Minibinder design against nucleoid-associated protein GXZ35_07070

The target was the nucleoid-associated protein GXZ35_07070 from the Terrabacteria group. Its site combined the N-terminal helix with a C-terminal stretch rich in leucine, methionine and glycine.

Target sequence: MNQSLMKKIKQMQQEMLETQQEIEQTEFTESAGGVVTVTINGMKHLLRVEIDGNFTIEGPEDVEMLGDMIVAACNQAYRQVEKLTEEKMSKYQALLGGMGSLF

Starting minibinder, 92 residues: MSEEARRILRRLRKGELALAIAATELGPLISEEEFKAIVRSQISEEDKRGIDLLLEIFREVRENPKSMPEDKRALRREFRPFGKIYRRIASS

Computed backbone of the complex, before any changes:
Amino acid sequence: MNQSLMKKIKQMQQEMLETQQEIEQTEFTESAGGVVTVTINGMKHLLRVEIDGNFTIEGPEDVEMLGDMIVAACNQAYRQVEKLTEEKMSKYQALLGGMGSLF
Amino acid sequence: MSEEARRILRRLRKGELALAIAATELGPLISEEEFKAIVRSQISEEDKRGIDLLLEIFREVRENPKSMPEDKRALRREFRPFGKIYRRIASS
Repeated sequence: MNQSLMKKIKQMQQEMLETQQEIEQTEFTESAGGVVTVTINGMKHLLRVEIDGNFTIEGPEDVEMLGDMIVAACNQAYRQVEKLTEEKMSKYQALLGGMGSLF
Repeated sequence: MSEEARRILRRLRKGELALAIAATELGPLISEEEFKAIVRSQISEEDKRGIDLLLEIFREVRENPKSMPEDKRALRREFRPFGKIYRRIASS
């Protein structure tokens, strides 16, 4: 294998690693019900949950609704992580072919 | 197509083999046109850099068959970090 070809392969590997790190550090903010806003990073770590101060709890159903809104916002954020990963990593399909259907 | 080539293609379709490694194994076994067809079935046409790289690997192996064992070892070494990246993403 000539050295120029191996250098191109190593450069693409380094770009892929840097892209993965960029995704991991990206923050995703999503809201549900106009009440709950969550922020996660690309590692799917939950960083913040923000609840509208005007949301009123009048009974246990409101507490359950709040929990459901947090779940919904988190799931929306997870889908955005997956979307960005696909968008950024699809150009590396040639190098990832043997790793299954990552994208 | 030879039986060896068919075995390589089955591994590729099952996700058990990286395309760049398959290029080194298929180089002595199939034509460039056959390899191009395989690449087009596995990769989006928008990945022009990756497609060109795969074709370059394939041609290098065909033109330099005596270096093929070393080429396979070098490529496997270089692709090892991709396994780590993939497992991290899939497990998170």

All structures and changes in binding were predicted by computation, and none was checked by measurement. Each trial mutated the best design so far, called the template, and was compared with it.

1. G15T with F79Q was predicted to weaken binding greatly. Binder G15 had sat in a loop beside target G97 to G100, while F79, in helix 5, had rested against target L95. The variant could not be placed reliably. Crowding the loop or making a nonpolar contact polar could each have been responsible.

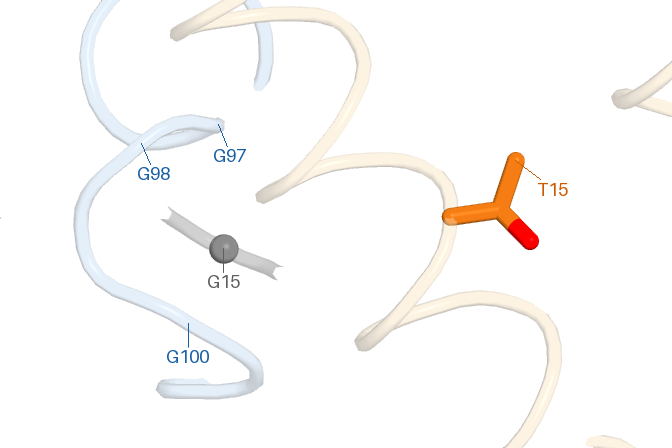
G15T overlaid on the earlier pose near target G97, G98 and G100, with the old side chain gray, the new one orange and target residues blue. The close-ups each come from a single predicted structure, whose polar contacts are dashed; some don't hold up in repeat predictions, and the text doesn't count them.

2. L19K with D47Y ranked far lower. Binder L19, in helix 2, had grazed target A94 and G98, and loop residue D47 had met target K91 and hydrogen-bonded to the Q93 backbone. No dependable pose emerged to show what replaced these contacts.

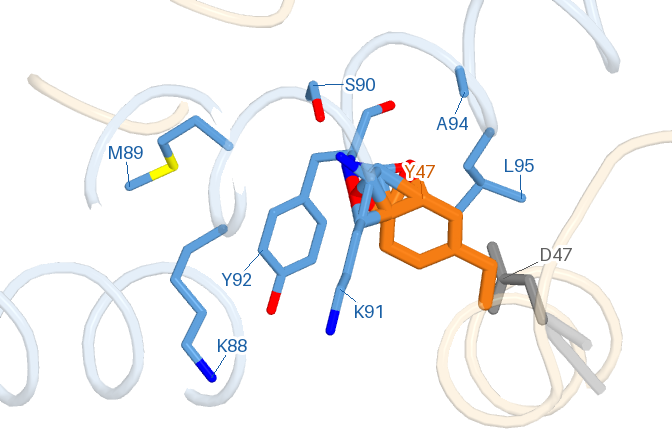
D47Y with target K91, Y92, A94 and their neighbors.

3. L19K alone gave a large predicted loss, again without a reliable pose. Lysine was therefore enough to account for the previous result, leaving the effect of D47Y unknown. Although the leucine's contact had been light, a charge may have been poorly tolerated beside target A94.

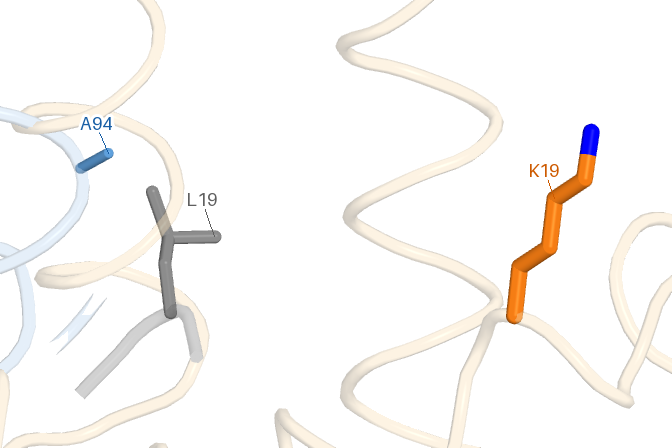
L19K overlaid on the earlier pose beside target A94.

4. I89L left predicted binding about the same, and the starting design remained the template. This helix 5 residue kept target Q20 and T85 and exchanged L102 for M89, apparently an even trade of nonpolar partners.

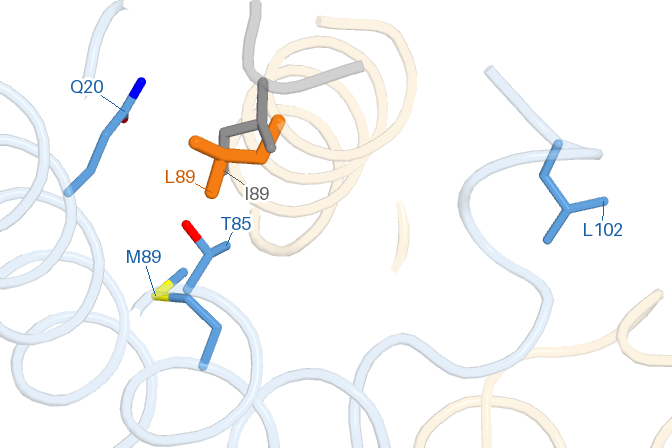
I89L among target Q20, T85, M89 and L102.

5. E56S, Y86L and S92D were together predicted to strengthen binding, and the variant became the template. In helix 4, S56 hydrogen-bonded to target K8, replacing glutamate's salt bridge to K8 and packing against L5. In helix 5, L86 gave up tyrosine's contacts with target M99 and only brushed M16, M89 and Q93. Terminal residue 92 lost a faint contact with target K44. The binder shifted, so that its A20 made a backbone hydrogen bond with target L95 and its D52 formed a salt bridge with target K8. The new seating may explain the gain, but no single mutation could be credited.

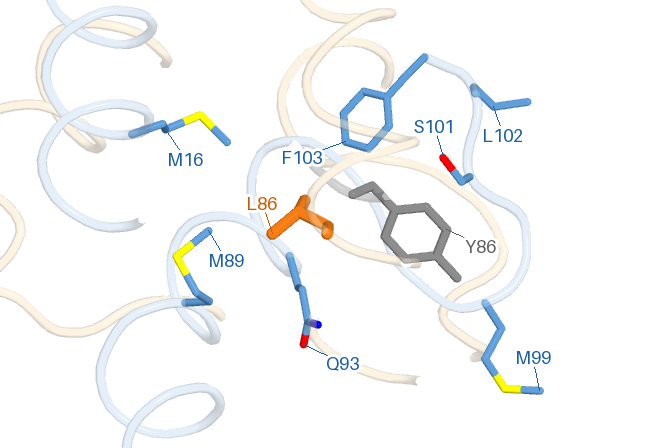
Y86L with target M16, M89, Q93 and M99.

6. E16N was predicted to impair binding severely. This binder loop glutamate had no persistent target contact, and the variant had no trustworthy pose, so the contacts did not explain the result.

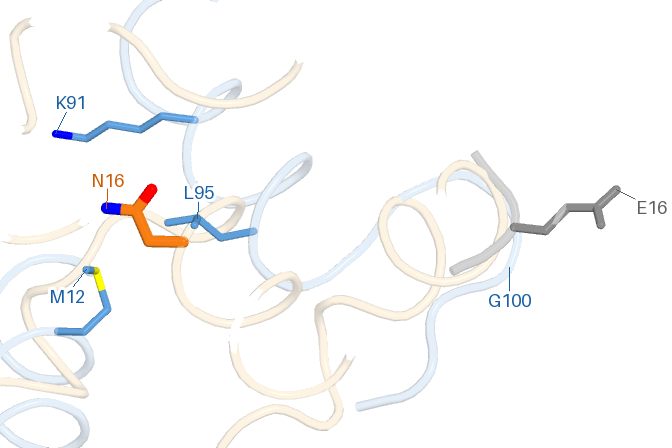
E16N overlaid on the earlier pose with target M12, K91, L95 and G100.

7. L19G with I89V ranked lower. Binder L19 had by now packed against target L95 and made backbone hydrogen bonds with A94 and L95, whereas glycine only skimmed them. V89 likewise loosened the contact with target T85. The pose moved, and binder D52 lost its salt bridge to target K8. Both mutations removed nonpolar surface, and glycine's flexibility may also have unsettled the backbone pairing.

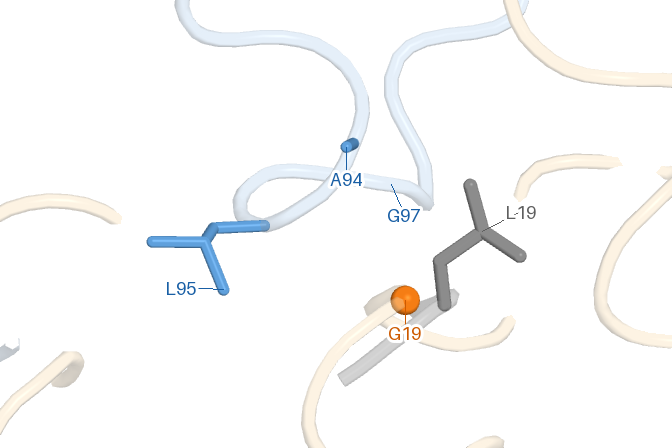
L19G near target A94, L95 and G97, with the old binder overlaid on the new pose.

8. A18Q, E60I and F82S brought a large predicted loss. Binder loop residue A18 had touched target L96, E60 in helix 4 had hydrogen-bonded to target N2 and touched L5, and F82 in helix 5 had lain against target Q13 and M16. With three contact points altered and no reliable pose, the cause could not be assigned.

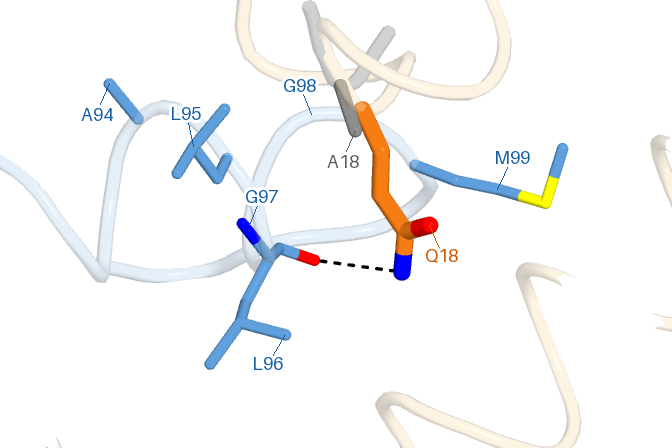
A18Q beside target A94 through M99.

9. D52E was predicted to diminish binding. The helix 4 aspartate had packed against target K8 and formed a salt bridge with it, but glutamate held no lasting contact. Binder A74 also lost target M1. Since the charge was unchanged, the pairing probably depended on the shorter side chain.

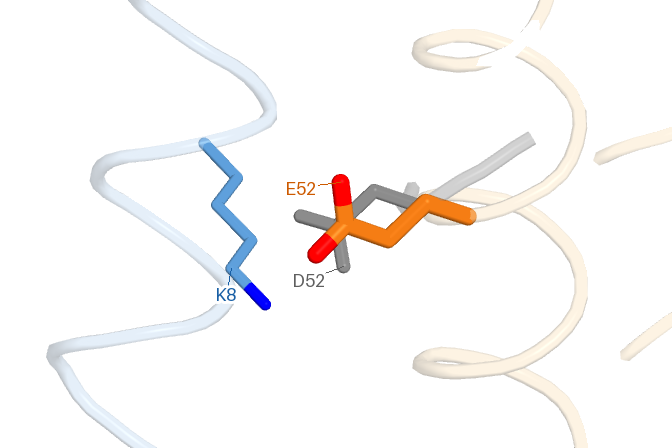
D52E with target K8.

10. A18W ranked far below the template and could not be positioned with confidence. Alanine had fitted against target L96, just before the binder residues that paired with the target backbone. An indole ring was probably too bulky for that close approach.

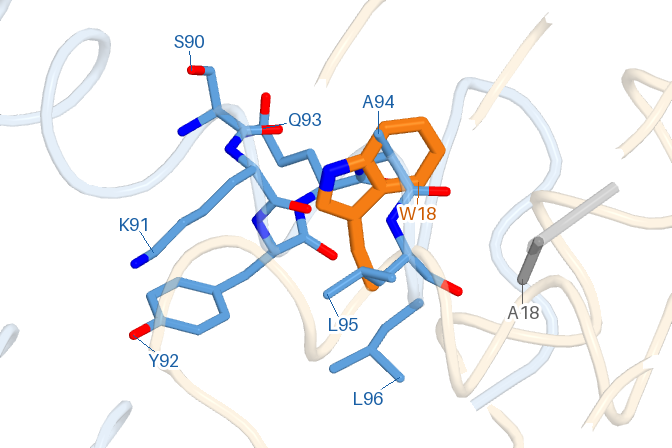
A18W overlaid on the earlier pose beside target S90 through L96.

11. Q42R gave a predicted gain and was carried forward. This helix 3 position only grazed target A94 before and after, so direct contact did not explain the gain. Nearby, binder I43 gained packing against target A94 and L95, suggesting an indirect effect. Binder E78 also exchanged target M6 for K10, and binder I89 lost target T85.

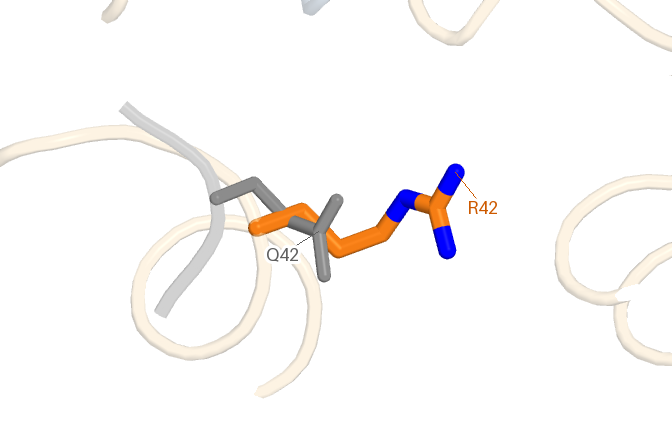
Q42R, with no target residue close enough to be drawn.

12. L17E with L19V was predicted to weaken binding sharply. Binder loop residue L17 had skirted target G97 to S101, while glutamate brushed only M99. V19 kept the backbone hydrogen bond to target L95 but no longer packed against it. The pose shifted, and binder G15 lost its backbone bond to target M99. Valine may have lacked the necessary reach, though the new charge could also have contributed.

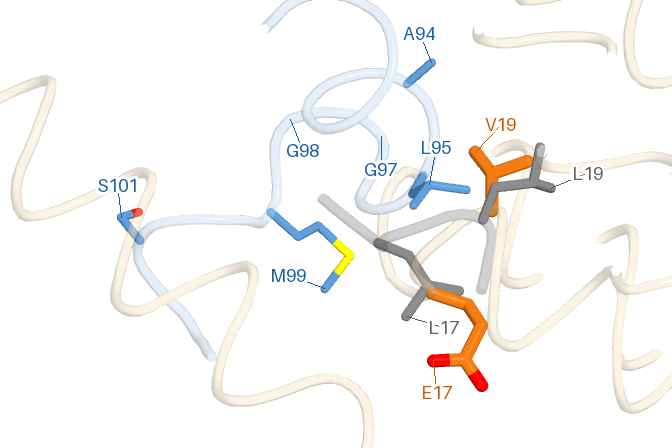
L19V and L17E with target A94, L95, G97, G98, M99 and S101.

13. R76V, E78Y and F79L, all in helix 5, ranked far lower and yielded no credible pose. R76 had lightly touched the target's tail, and E78 had made a salt bridge to target K10 and hydrogen bonds to Q13. F79 had joined both parts of the site, contacting target I9, M12, Q13, M16, L96 and F103. Losing that ring or the glutamate's polar bonds was a plausible cause, but neither was tested alone.

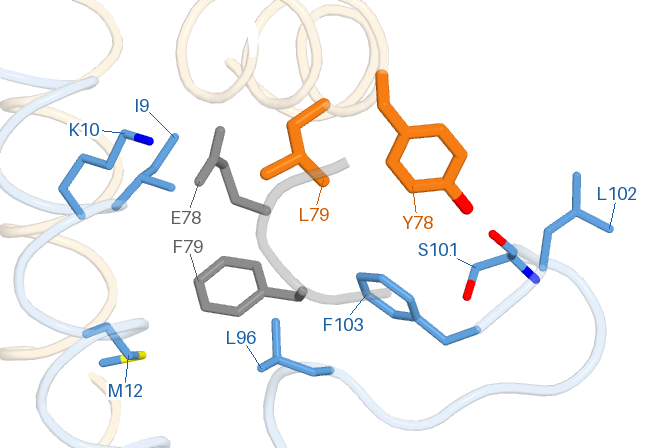
E78Y and F79L overlaid on the earlier pose with target I9, K10, M12, L96 and F103.

14. L19K with F82Y produced a large predicted loss and no reliable placement. Binder L19 had held target L95, and binder F82 had covered target M16 and L17. Because L19K alone had ranked far lower on an earlier template, little could be concluded about tyrosine.

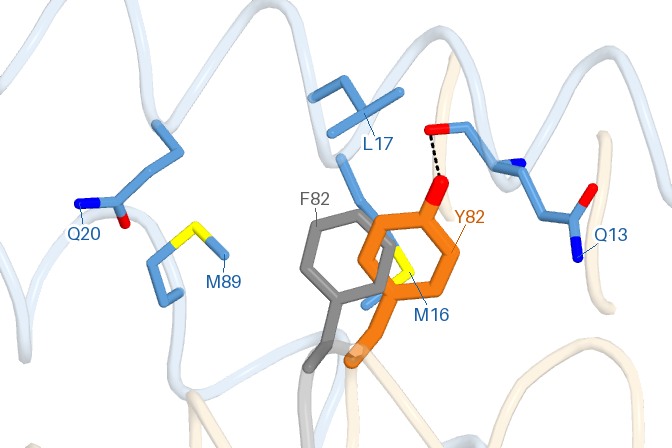
F82Y with target Q13, M16, L17, Q20 and M89.

15. S56Q with F82I was predicted to impair binding greatly. Q56 kept the hydrogen bond to target K8 and added L5, while I82 still met target M16 and L17. Despite new contacts elsewhere, binder D52 lost its salt bridge to target K8 and binder I43 lost target L95. Glutamine may have disturbed the pairing at K8, or isoleucine may have filled the ring's space poorly.

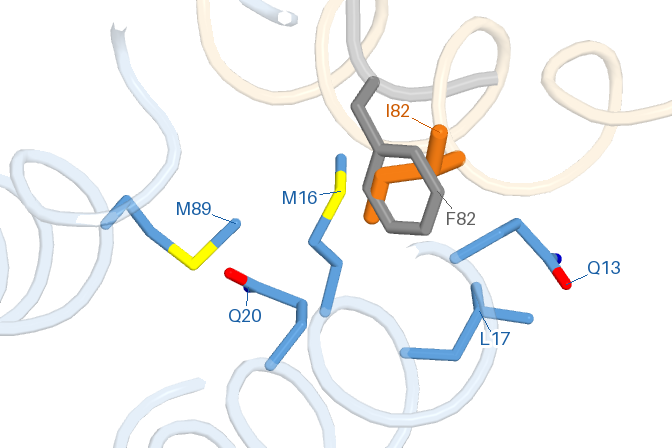
F82I with target Q13, M16, L17, Q20 and M89.

16. E60N with D71V was predicted to boost binding, and both were kept. N60 retained target L5 but gave up glutamate's contacts with M1 and N2. In helix 5, V71 packed against target M1 and L5, where aspartate had reached only M1. Binder A18 and I21 gained target M99, and binder R80 gained target F103. Less charge beside the nonpolar M1 and L5 side chains may have helped, though the two mutations were not separated.

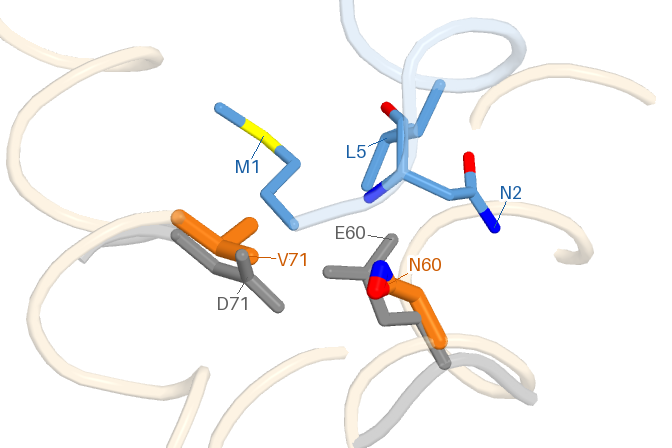
E60N and D71V with target M1, N2 and L5.

The best design came from trial 16. It carried Q42R, E56S, E60N, D71V, Y86L and S92D, ranked far higher than the start and had a confidently predicted interface.

Final sequence: MSEEARRILRRLRKGELALAIAATELGPLISEEEFKAIVRSRISEEDKRGIDLLLSIFRNVRENPKSMPEVKRALRREFRPFGKILRRIASD

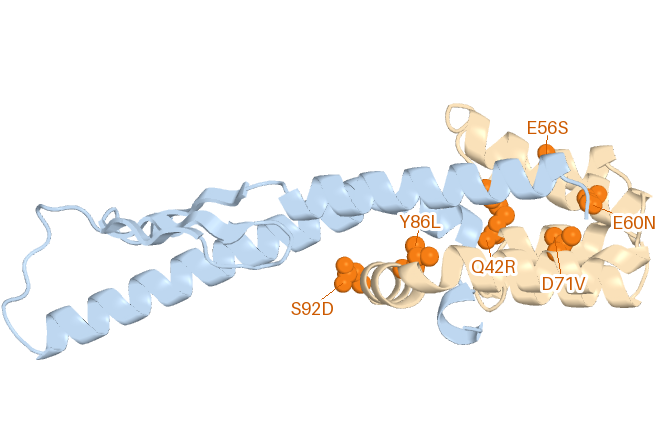
The final complex, with the target pale blue, the binder pale orange and side chains that differ from the start as orange spheres.

Overall, the predictions favored a binder that held both parts of the site. At the C-terminal stretch, binder residues 18 to 20 paired with the backbone of target L95 and G97, with a small alanine preferred at 18 and leucine at 19. Binder I43 and L86 added nonpolar packing, and arginine was preferred to glutamine at 42. Along the target's N-terminal helix, the favored design placed phenylalanines at 79 and 82 against the face running from I9 to L17, and valine at 71 and asparagine at 60 beside L5, although these were tested only in combinations. Target K8 was best served by short polar side chains, aspartate at 52 and serine at 56. The predictions argued against bulk at binder position 18, lysine at 19, a longer acid at 52 and asparagine at 16, and less conclusively against shortening L19 or replacing either phenylalanine.